# Recognition of a mixed aromatic and polar surface on an Htaa domain

A protein surface built largely from loops and short helices poses two chemical problems at once. Its exposed hydrophobic side chains need to be covered, while the backbone groups between them need hydrogen-bond partners to replace the water that a binder drives off. The site considered here, on an Htaa domain-containing protein from Corynebacterium, is of this kind, and its partner is a minibinder of 93 residues.

Target sequence: MHILEWGVKESFRAYFERLPDHNYALSGGSKMLIDGRFQFPGLSADAQCLQFHGEIRMTGHHGALSLQIADPIIEFHNADTAMLSAVVDEENAQPYRLVIAALSKKSEDAHSIIFDTHLANDGQFLFMGNYFAGDPMDPVTIRK

Starting binder sequence: MDEIEFTEDDLDGMSPEDRARILRFIKAVLRILQRLEQSPDGARARVNGRTYTLDQDPETRRRTLFDEDGKPVIEMITIPLPDGDIKWTIRNL

Predicted complex (target, then binder):
Amino acid sequence: MHILEWGVKESFRAYFERLPDHNYALSGGSKMLIDGRFQFPGLSADAQCLQFHGEIRMTGHHGALSLQIADPIIEFHNADTAMLSAVVDEENAQPYRLVIAALSKKSEDAHSIIFDTHLANDGQFLFMGNYFAGDPMDPVTIRK
Amino acid sequence: MDEIEFTEDDLDGMSPEDRARILRFIKAVLRILQRLEQSPDGARARVNGRTYTLDQDPETRRRTLFDEDGKPVIEMITIPLPDGDIKWTIRNL
Repeated sequence: MHILEWGVKESFRAYFERLPDHNYALSGGSKMLIDGRFQFPGLSADAQCLQFHGEIRMTGHHGALSLQIADPIIEFHNADTAMLSAVVDEENAQPYRLVIAALSKKSEDAHSIIFDTHLANDGQFLFMGNYFAGDPMDPVTIRK
Repeated sequence: MDEIEFTEDDLDGMSPEDRARILRFIKAVLRILQRLEQSPDGARARVNGRTYTLDQDPETRRRTLFDEDGKPVIEMITIPLPDGDIKWTIRNL
């Protein structure tokens, strides 16, 4: 079963961790690695779609900053390109699925696939307005 | 024109109540911007009974919302600063 490993964006985690009341909440089998990356366990896989389970939630500023990323899906356009979507929430709104990033395969071996990862149009506002579409994100890694 | 400008360090120095109020305002602006990006044509969206369009300039890091008459109504600039600090400037135009 595949595992998704992703740090989201190192500069955002660095900003977030400056907040005195920052908190990471992990559930559904998700983990945070020593290097700061998150892991999401695989749920299902076929030739064009990898589904993962679990949630990370980052909160700070007494709840005014809140970012949820849950149940990621990687959908391939072809062997080398894909989109990463996840369930996100907005304050006072229902959770919804959002394409967060575009993935381009950088390398692959018997144990992993690594993608260059760039922020998608729809995901750019998840980070307090700090980033624009096309900005580089932390690489996405799929562990086989 | 009303304008607020602040950094993350300014937020840390505020009362919890003032900090939360400012951050809720920022999130409200970002919600409008996100709905514009999610619209089928990407150019306009209806929020709270009003129609907006968005212009973005990544070079200056400016986002400007326009009303249905083409008048600029909100401008937001977000600039990263040294040591990970962030400056927000939001103007009601």

All structures here come from modelling, and all effects on binding are computed from them rather than measured. Each variant is made from the best binder so far, called the working design, and compared with it. Target residues are identified as such, and all others belong to the binder.

## The surface around target F125 and F132

The first variant, R61M+R63H, replaces two arginines on the binder's fourth strand. R61 hydrogen-bonds to the backbone of target N130 and rests against target F132. R63 lies against target F125 and F132 while hydrogen-bonding to target Q124 and the backbone of target G129 and Y131. Predicted affinity, with the starting design as reference, decreases sharply.

The model finds no reliable placement for this binder. Loss of the arginines' hydrogen bonds is a plausible cause, although the two replacements cannot be judged separately.

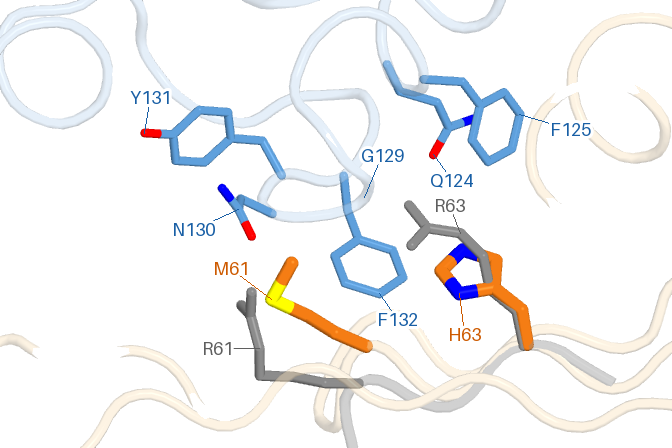
R61M+R63H laid onto the earlier design's pose near target Q124, F125, N130 and F132, with old side chains in gray, new ones in orange and target residues in blue. Throughout, dashed lines are the polar contacts of just the one model drawn; a bond that most other predictions lack is treated as absent in the text.

Q34W+R63M changes the same R63 together with Q34 on the second helix, which touches target F125 and hydrogen-bonds to target Y96 and the backbone of target D122. In the prediction, this variant looks like a long step backward.

Again no dependable complex emerges. Methionine cannot donate arginine's hydrogen bonds, and tryptophan may be too large for the glutamine's place, so either could be responsible.

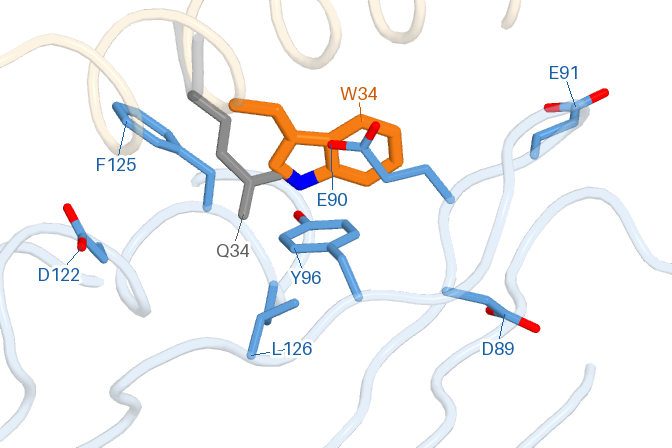
Q34W laid onto the earlier design's pose, near target Y96, D122 and F125.

L33F alters a leucine on the second helix that lies against target F125. The computed verdict on binding: far better.

F33 keeps the same partner, and contacts appear elsewhere, from I26 to target M128 and from E8 and R19 to target H61. An aromatic ring probably covers the target phenylalanine more fully and may help seat the whole helix. L33F is carried into the working design.

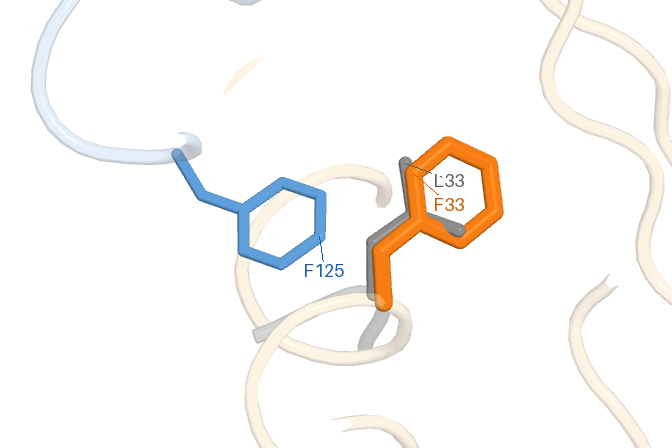
L33F beside target F125.

## The first helix and the central contacts

In E8K+L30I, the glutamate of the first helix starts out hydrogen-bonded to target Y15 and H61 and in contact with target L19. L30, on the second helix, covers target F125, M128 and G129. The predicted direction of binding is downward.

K8 touches only target H61, and I30 no longer reaches target G129. The salt bridge between D9 and target R18 also disappears. The charge reversal, isoleucine's branching close to the backbone, or both may loosen the fit.

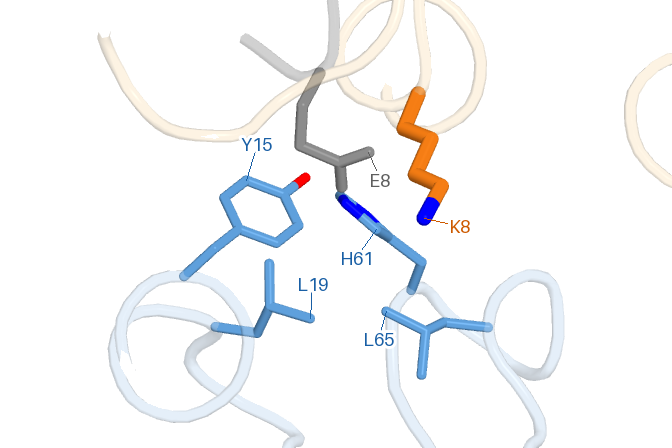
E8K with target Y15, L19, H61 and L65.

R63Y+W88F replaces the arginine spanning target F125 and F132, along with a tryptophan on the sixth strand that touches target M128 and hydrogen-bonds to its backbone. Modelled affinity falls steeply relative to the working design.

No trustworthy pose is obtained. Phenylalanine lacks the indole NH and tyrosine lacks the guanidinium group, so the binder plausibly loses its hold on the target backbone.

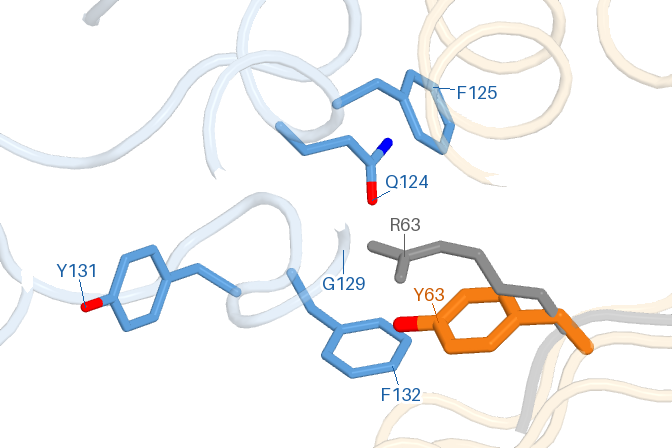
R63Y laid onto the earlier design's pose, among target Q124, F125, G129, Y131 and F132.

E8Y+R63F puts aromatic rings in place of the glutamate bonded to target Y15 and H61 and the arginine bonded to target Q124, G129 and Y131. As modelled, the variant looks like a major setback.

Y8 lies against target H61, A64 and L65, and F63 against target G129 and F132, but neither makes a hydrogen bond. Nonpolar contact apparently fails to repay the polar interactions given up.

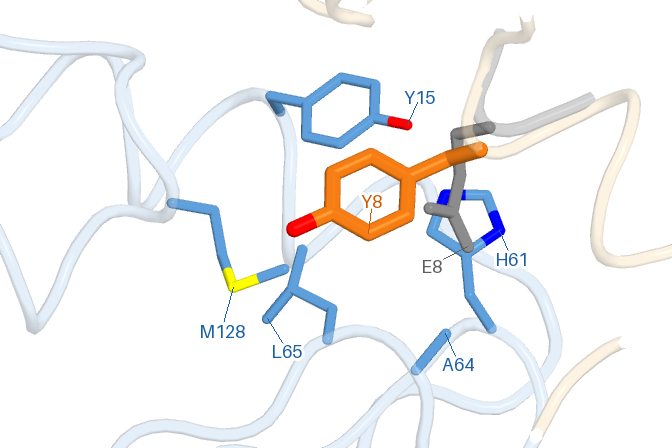
E8Y, with the old binder laid onto the new pose, near target Y15, H61, A64 and L65.

## The rim and the length of the second helix

Q38R replaces a glutamine at the end of the second helix that touches target D122. The call on predicted binding: worse.

R38 forms a salt bridge with that aspartate and also reaches target Y96 and L98. Elsewhere, however, L30 loses target F125, and hydrogen bonds vanish between R19 and target H61 and between the D83 backbone and target R18. These scattered losses may outweigh the local gain.

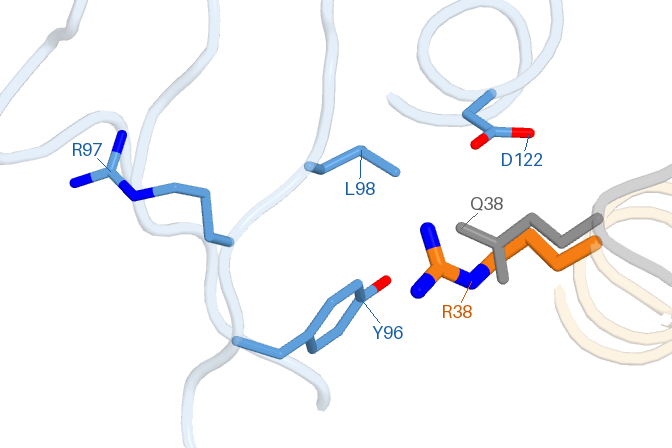
Q38R with target Y96, L98 and D122.

D57Y changes an aspartate on the third strand that only grazes target F132. Computed binding shows no clear movement either way.

The tyrosine finds no lasting contact with the target, which suggests that this position lies outside the effective interface. The working design keeps D57.

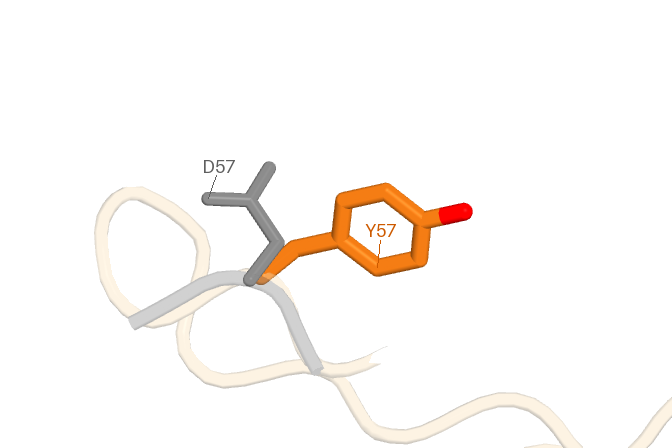
D57Y, with no target residue close enough to be drawn.

L23F enlarges a leucine on the second helix that rests on target H61 and A64. Predicted affinity is roughly maintained.

F23 retains target H61 and exchanges target A64 for M128. P16 gains contact with target H62, while R19 loses its hydrogen bond to that histidine. The gains and losses seem to cancel, and the replacement is not adopted.

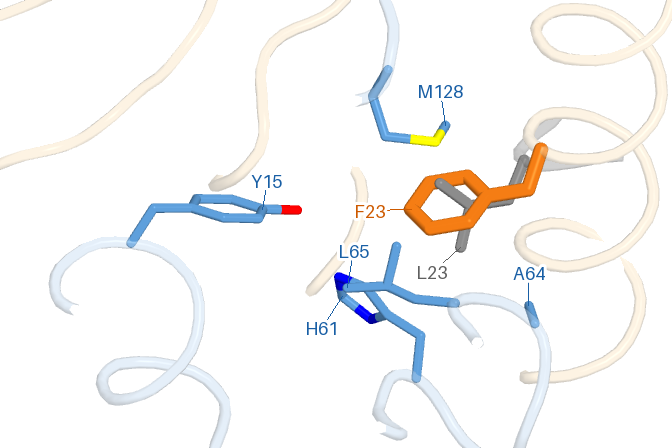
L23F with target H61, A64 and M128.

L30A shortens the leucine lying across target F125, M128 and G129. In the model, this looks like a step backward.

Alanine reaches only target M128, and the hydrogen bond from Q34 to the backbone of target D122 is lost. A methyl group is probably too small to cover this hydrophobic patch.

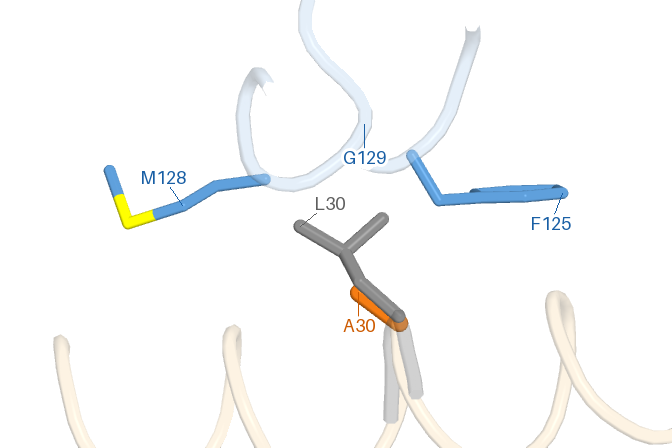
L30A facing target F125, M128 and G129.

## The target's Q124–F132 segment and its flanks

S39D+R63Y combines a change at a loop serine, which has no persistent target contact, with one at the arginine that bonds to target Q124, G129 and Y131. The predicted result for binding: far worse.

The binder cannot be placed with confidence. Suspicion falls on R63Y because it removes an established set of hydrogen bonds, but an effect of the new negative charge cannot be excluded.

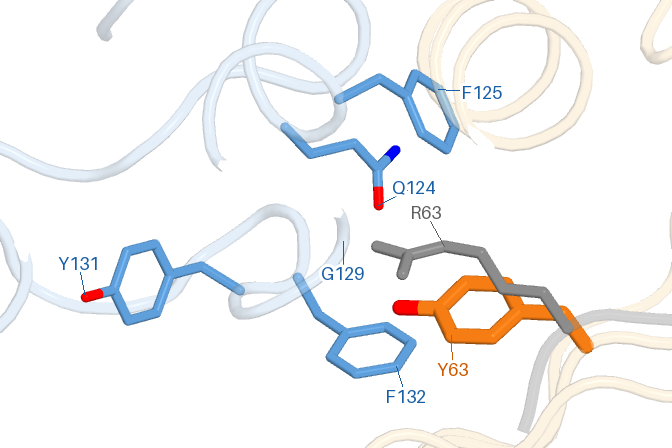
R63Y laid onto the earlier design's pose, beside target Q124, F125, G129, Y131 and F132.

F33W+R62L enlarges the ring that meets target F125 and replaces a fourth-strand arginine that only brushes target F132. Modelled binding moves downward.

W33 spreads over target Q124, F125 and G129, while L62 stays marginal. At a distance, E8 gives up its side-chain hydrogen bonds to target Y15 and H61 and gains one to target N130. The larger ring may shift the binder's seating, though R62L could also contribute.

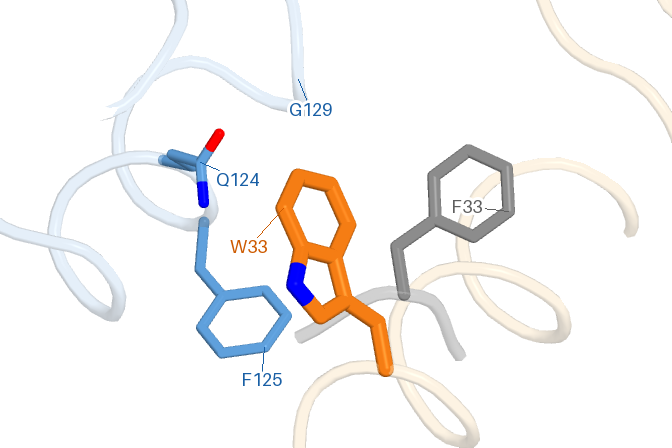
F33W with target Q124, F125 and G129.

E8Q+E37A removes two negative charges. E8 hydrogen-bonds to target Y15 and H61 and touches target L19, while E37, on the second helix, lies against target N121 and F125. Predicted affinity increases relative to the working design.

Q8 keeps only its contact with target H61. A37 still touches target F125, and its backbone hydrogen-bonds to target N121. D9 trades its salt bridge with target R18 for a hydrogen bond to target Y15, and D12 takes over from R19 at target H61. Neutral residues may be cheaper to bury than carboxylates, but neither replacement can be credited alone. Both join L33F in the working design.

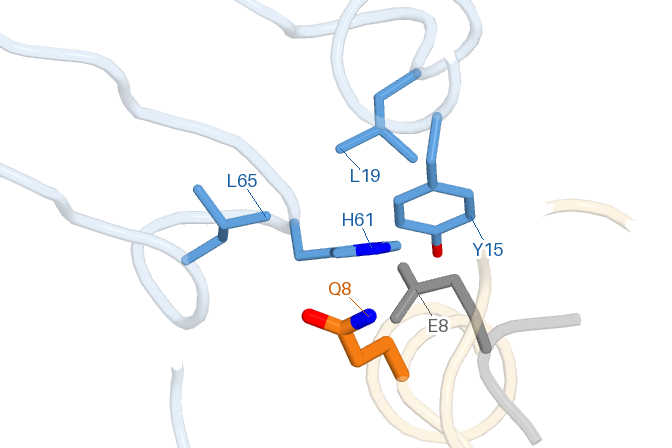
E8Q with target Y15, L19, H61 and L65.

R63N puts a short amide in place of the arginine that lies against target F125 and F132 and bonds to target Q124, G129 and Y131. By computation, the variant looks like a large step backward.

N63 touches only target F125, although Q56 picks up a hydrogen bond to target Q124. This single replacement isolates position 63, and it suggests that a polar group without arginine's reach and charge cannot engage the target loop.

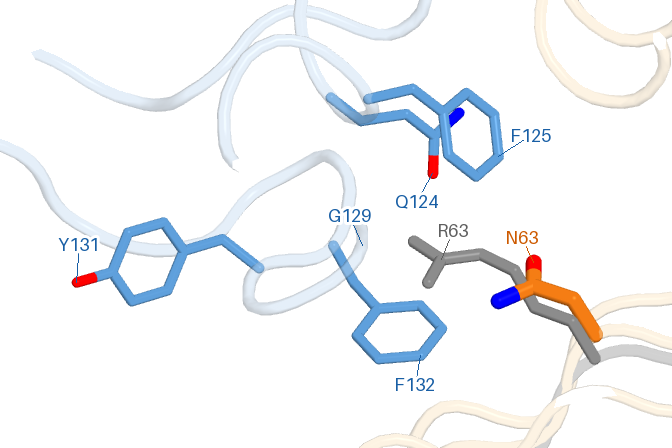
R63N with target Q124, F125, G129, Y131 and F132.

## The target helix from N121 to F125

F33N exchanges the ring resting on target F125 for a small polar side chain. The call on expected binding: worse.

N33 hydrogen-bonds to both the side chain and the backbone of target N121, but it leaves target F125, and the A37 backbone loses its own bond to target N121. The new hydrogen bonds, which compete with water, are probably worth less than the aromatic contact.

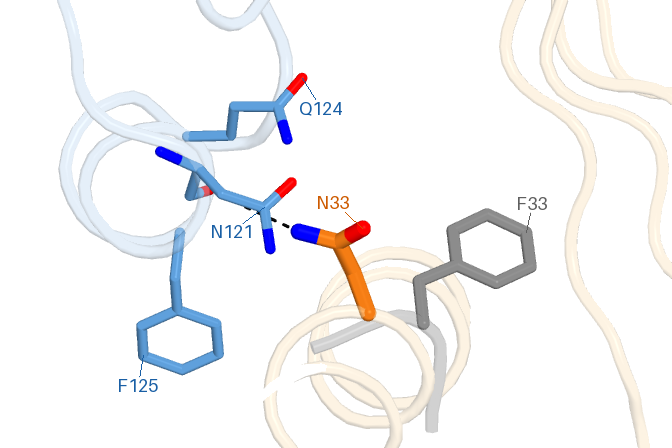
F33N with target N121, Q124 and F125.

F33W+Q34F enlarges two neighbors that both touch target F125, with Q34 also hydrogen-bonding to target Y96. The computed direction of binding is downward.

W33 now meets target N121 in place of F125. F34 lies against target L98, D122 and F125 but cannot keep the bond to target Y96, and A37 loses its contacts. Together the two rings may crowd this end of the binder helix.

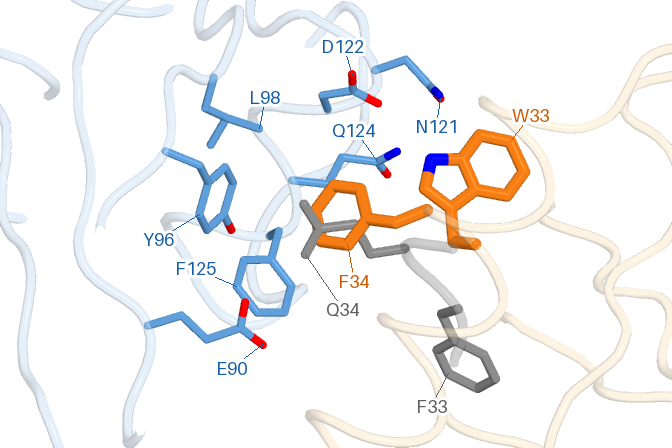
F33W+Q34F near target Y96, L98, N121, D122 and F125.

Q38R is now made in the design carrying E8Q+E37A, where the glutamine still touches target D122. Predicted affinity is about the same as that of the working design.

R38 again forms a salt bridge with target D122, this time without reaching target Y96 or L98, and D12 loses contact with target H62. The ion pair brings no net gain in either background, perhaps because it barely repays the cost of shedding water. Q38 is retained.

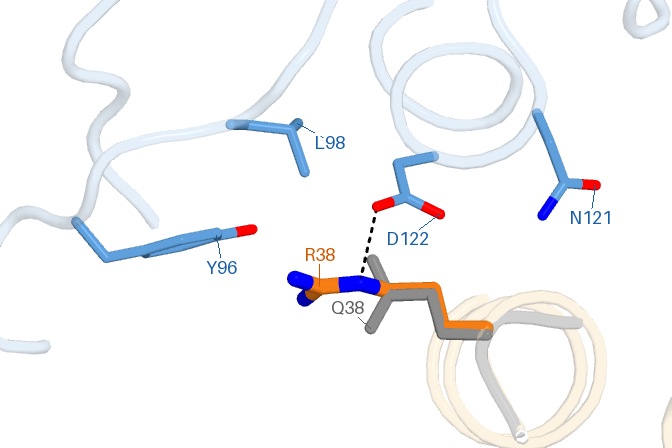
Q38R with target Y96, L98, N121 and D122.

R63Y, made on its own, replaces the arginine that contacts target F125 and F132 and hydrogen-bonds to target Q124 and the backbone of target G129 and Y131. In the prediction, it looks like a severe setback.

Tyrosine preserves the contact with both phenylalanines and the bond to target Q124, but not the bonds to the target backbone. D85 also loses its hydrogen bond to target Y15. Since so much else survives, the backbone bonds, perhaps reinforced by the positive charge, are probably arginine's decisive contribution.

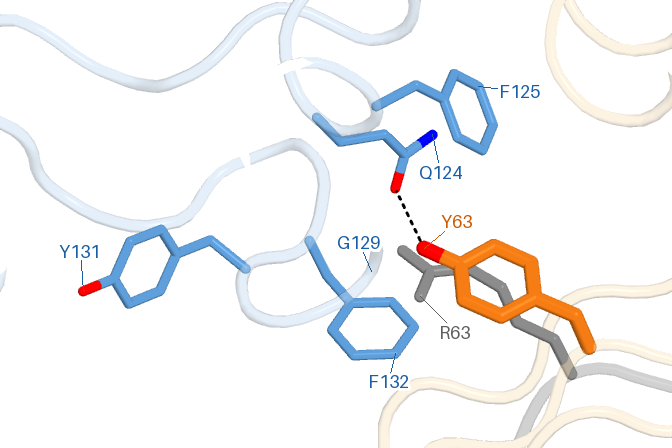
R63Y with target Q124, F125, G129, Y131 and F132.

## The interface as a whole

The best design carries E8Q+L33F+E37A. It is predicted to bind far better than the starting binder, and its interface is modelled with confidence.

Final binder sequence: MDEIEFTQDDLDGMSPEDRARILRFIKAVLRIFQRLAQSPDGARARVNGRTYTLDQDPETRRRTLFDEDGKPVIEMITIPLPDGDIKWTIRNL

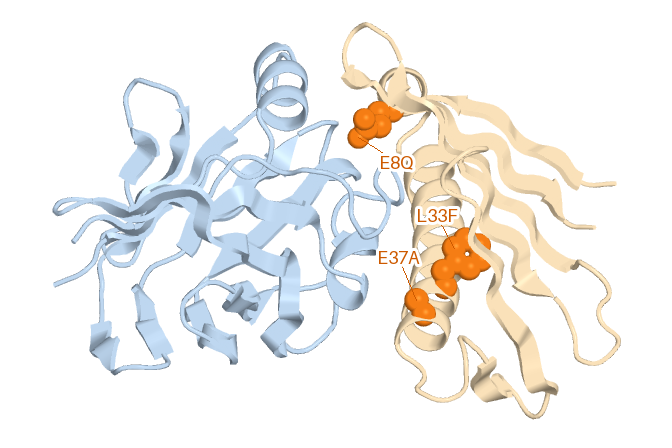
The whole final complex, with the target in pale blue, the binder in pale orange and the side chains changed by E8Q+L33F+E37A as orange spheres.

The predictions favor a binder that covers target F125 and M128 while hydrogen-bonding to the backbone of the adjoining target loop. Arginine at position 63 is the clearest requirement, since every variant lacking it fares far worse. R61 and W88 bond to the same loop, and Q34 to target Y96. All three are sensible to keep, although none is tested alone.

On the second helix, the predictions favor hydrophobic side chains of matched size. Phenylalanine at position 33 outperforms leucine and asparagine, and both paired variants with tryptophan there lose ground. Leucine at position 30 is preferred to alanine. Glutamine at position 8 and alanine at position 37 are favored over glutamates as a pair, while positions 23 and 57 accept an aromatic ring without benefit.

The changes to avoid are those that give up hydrogen bonds to the target backbone, uncover target F125 or crowd it with oversized rings. An added salt bridge from position 38 to target D122 offers no predicted advantage.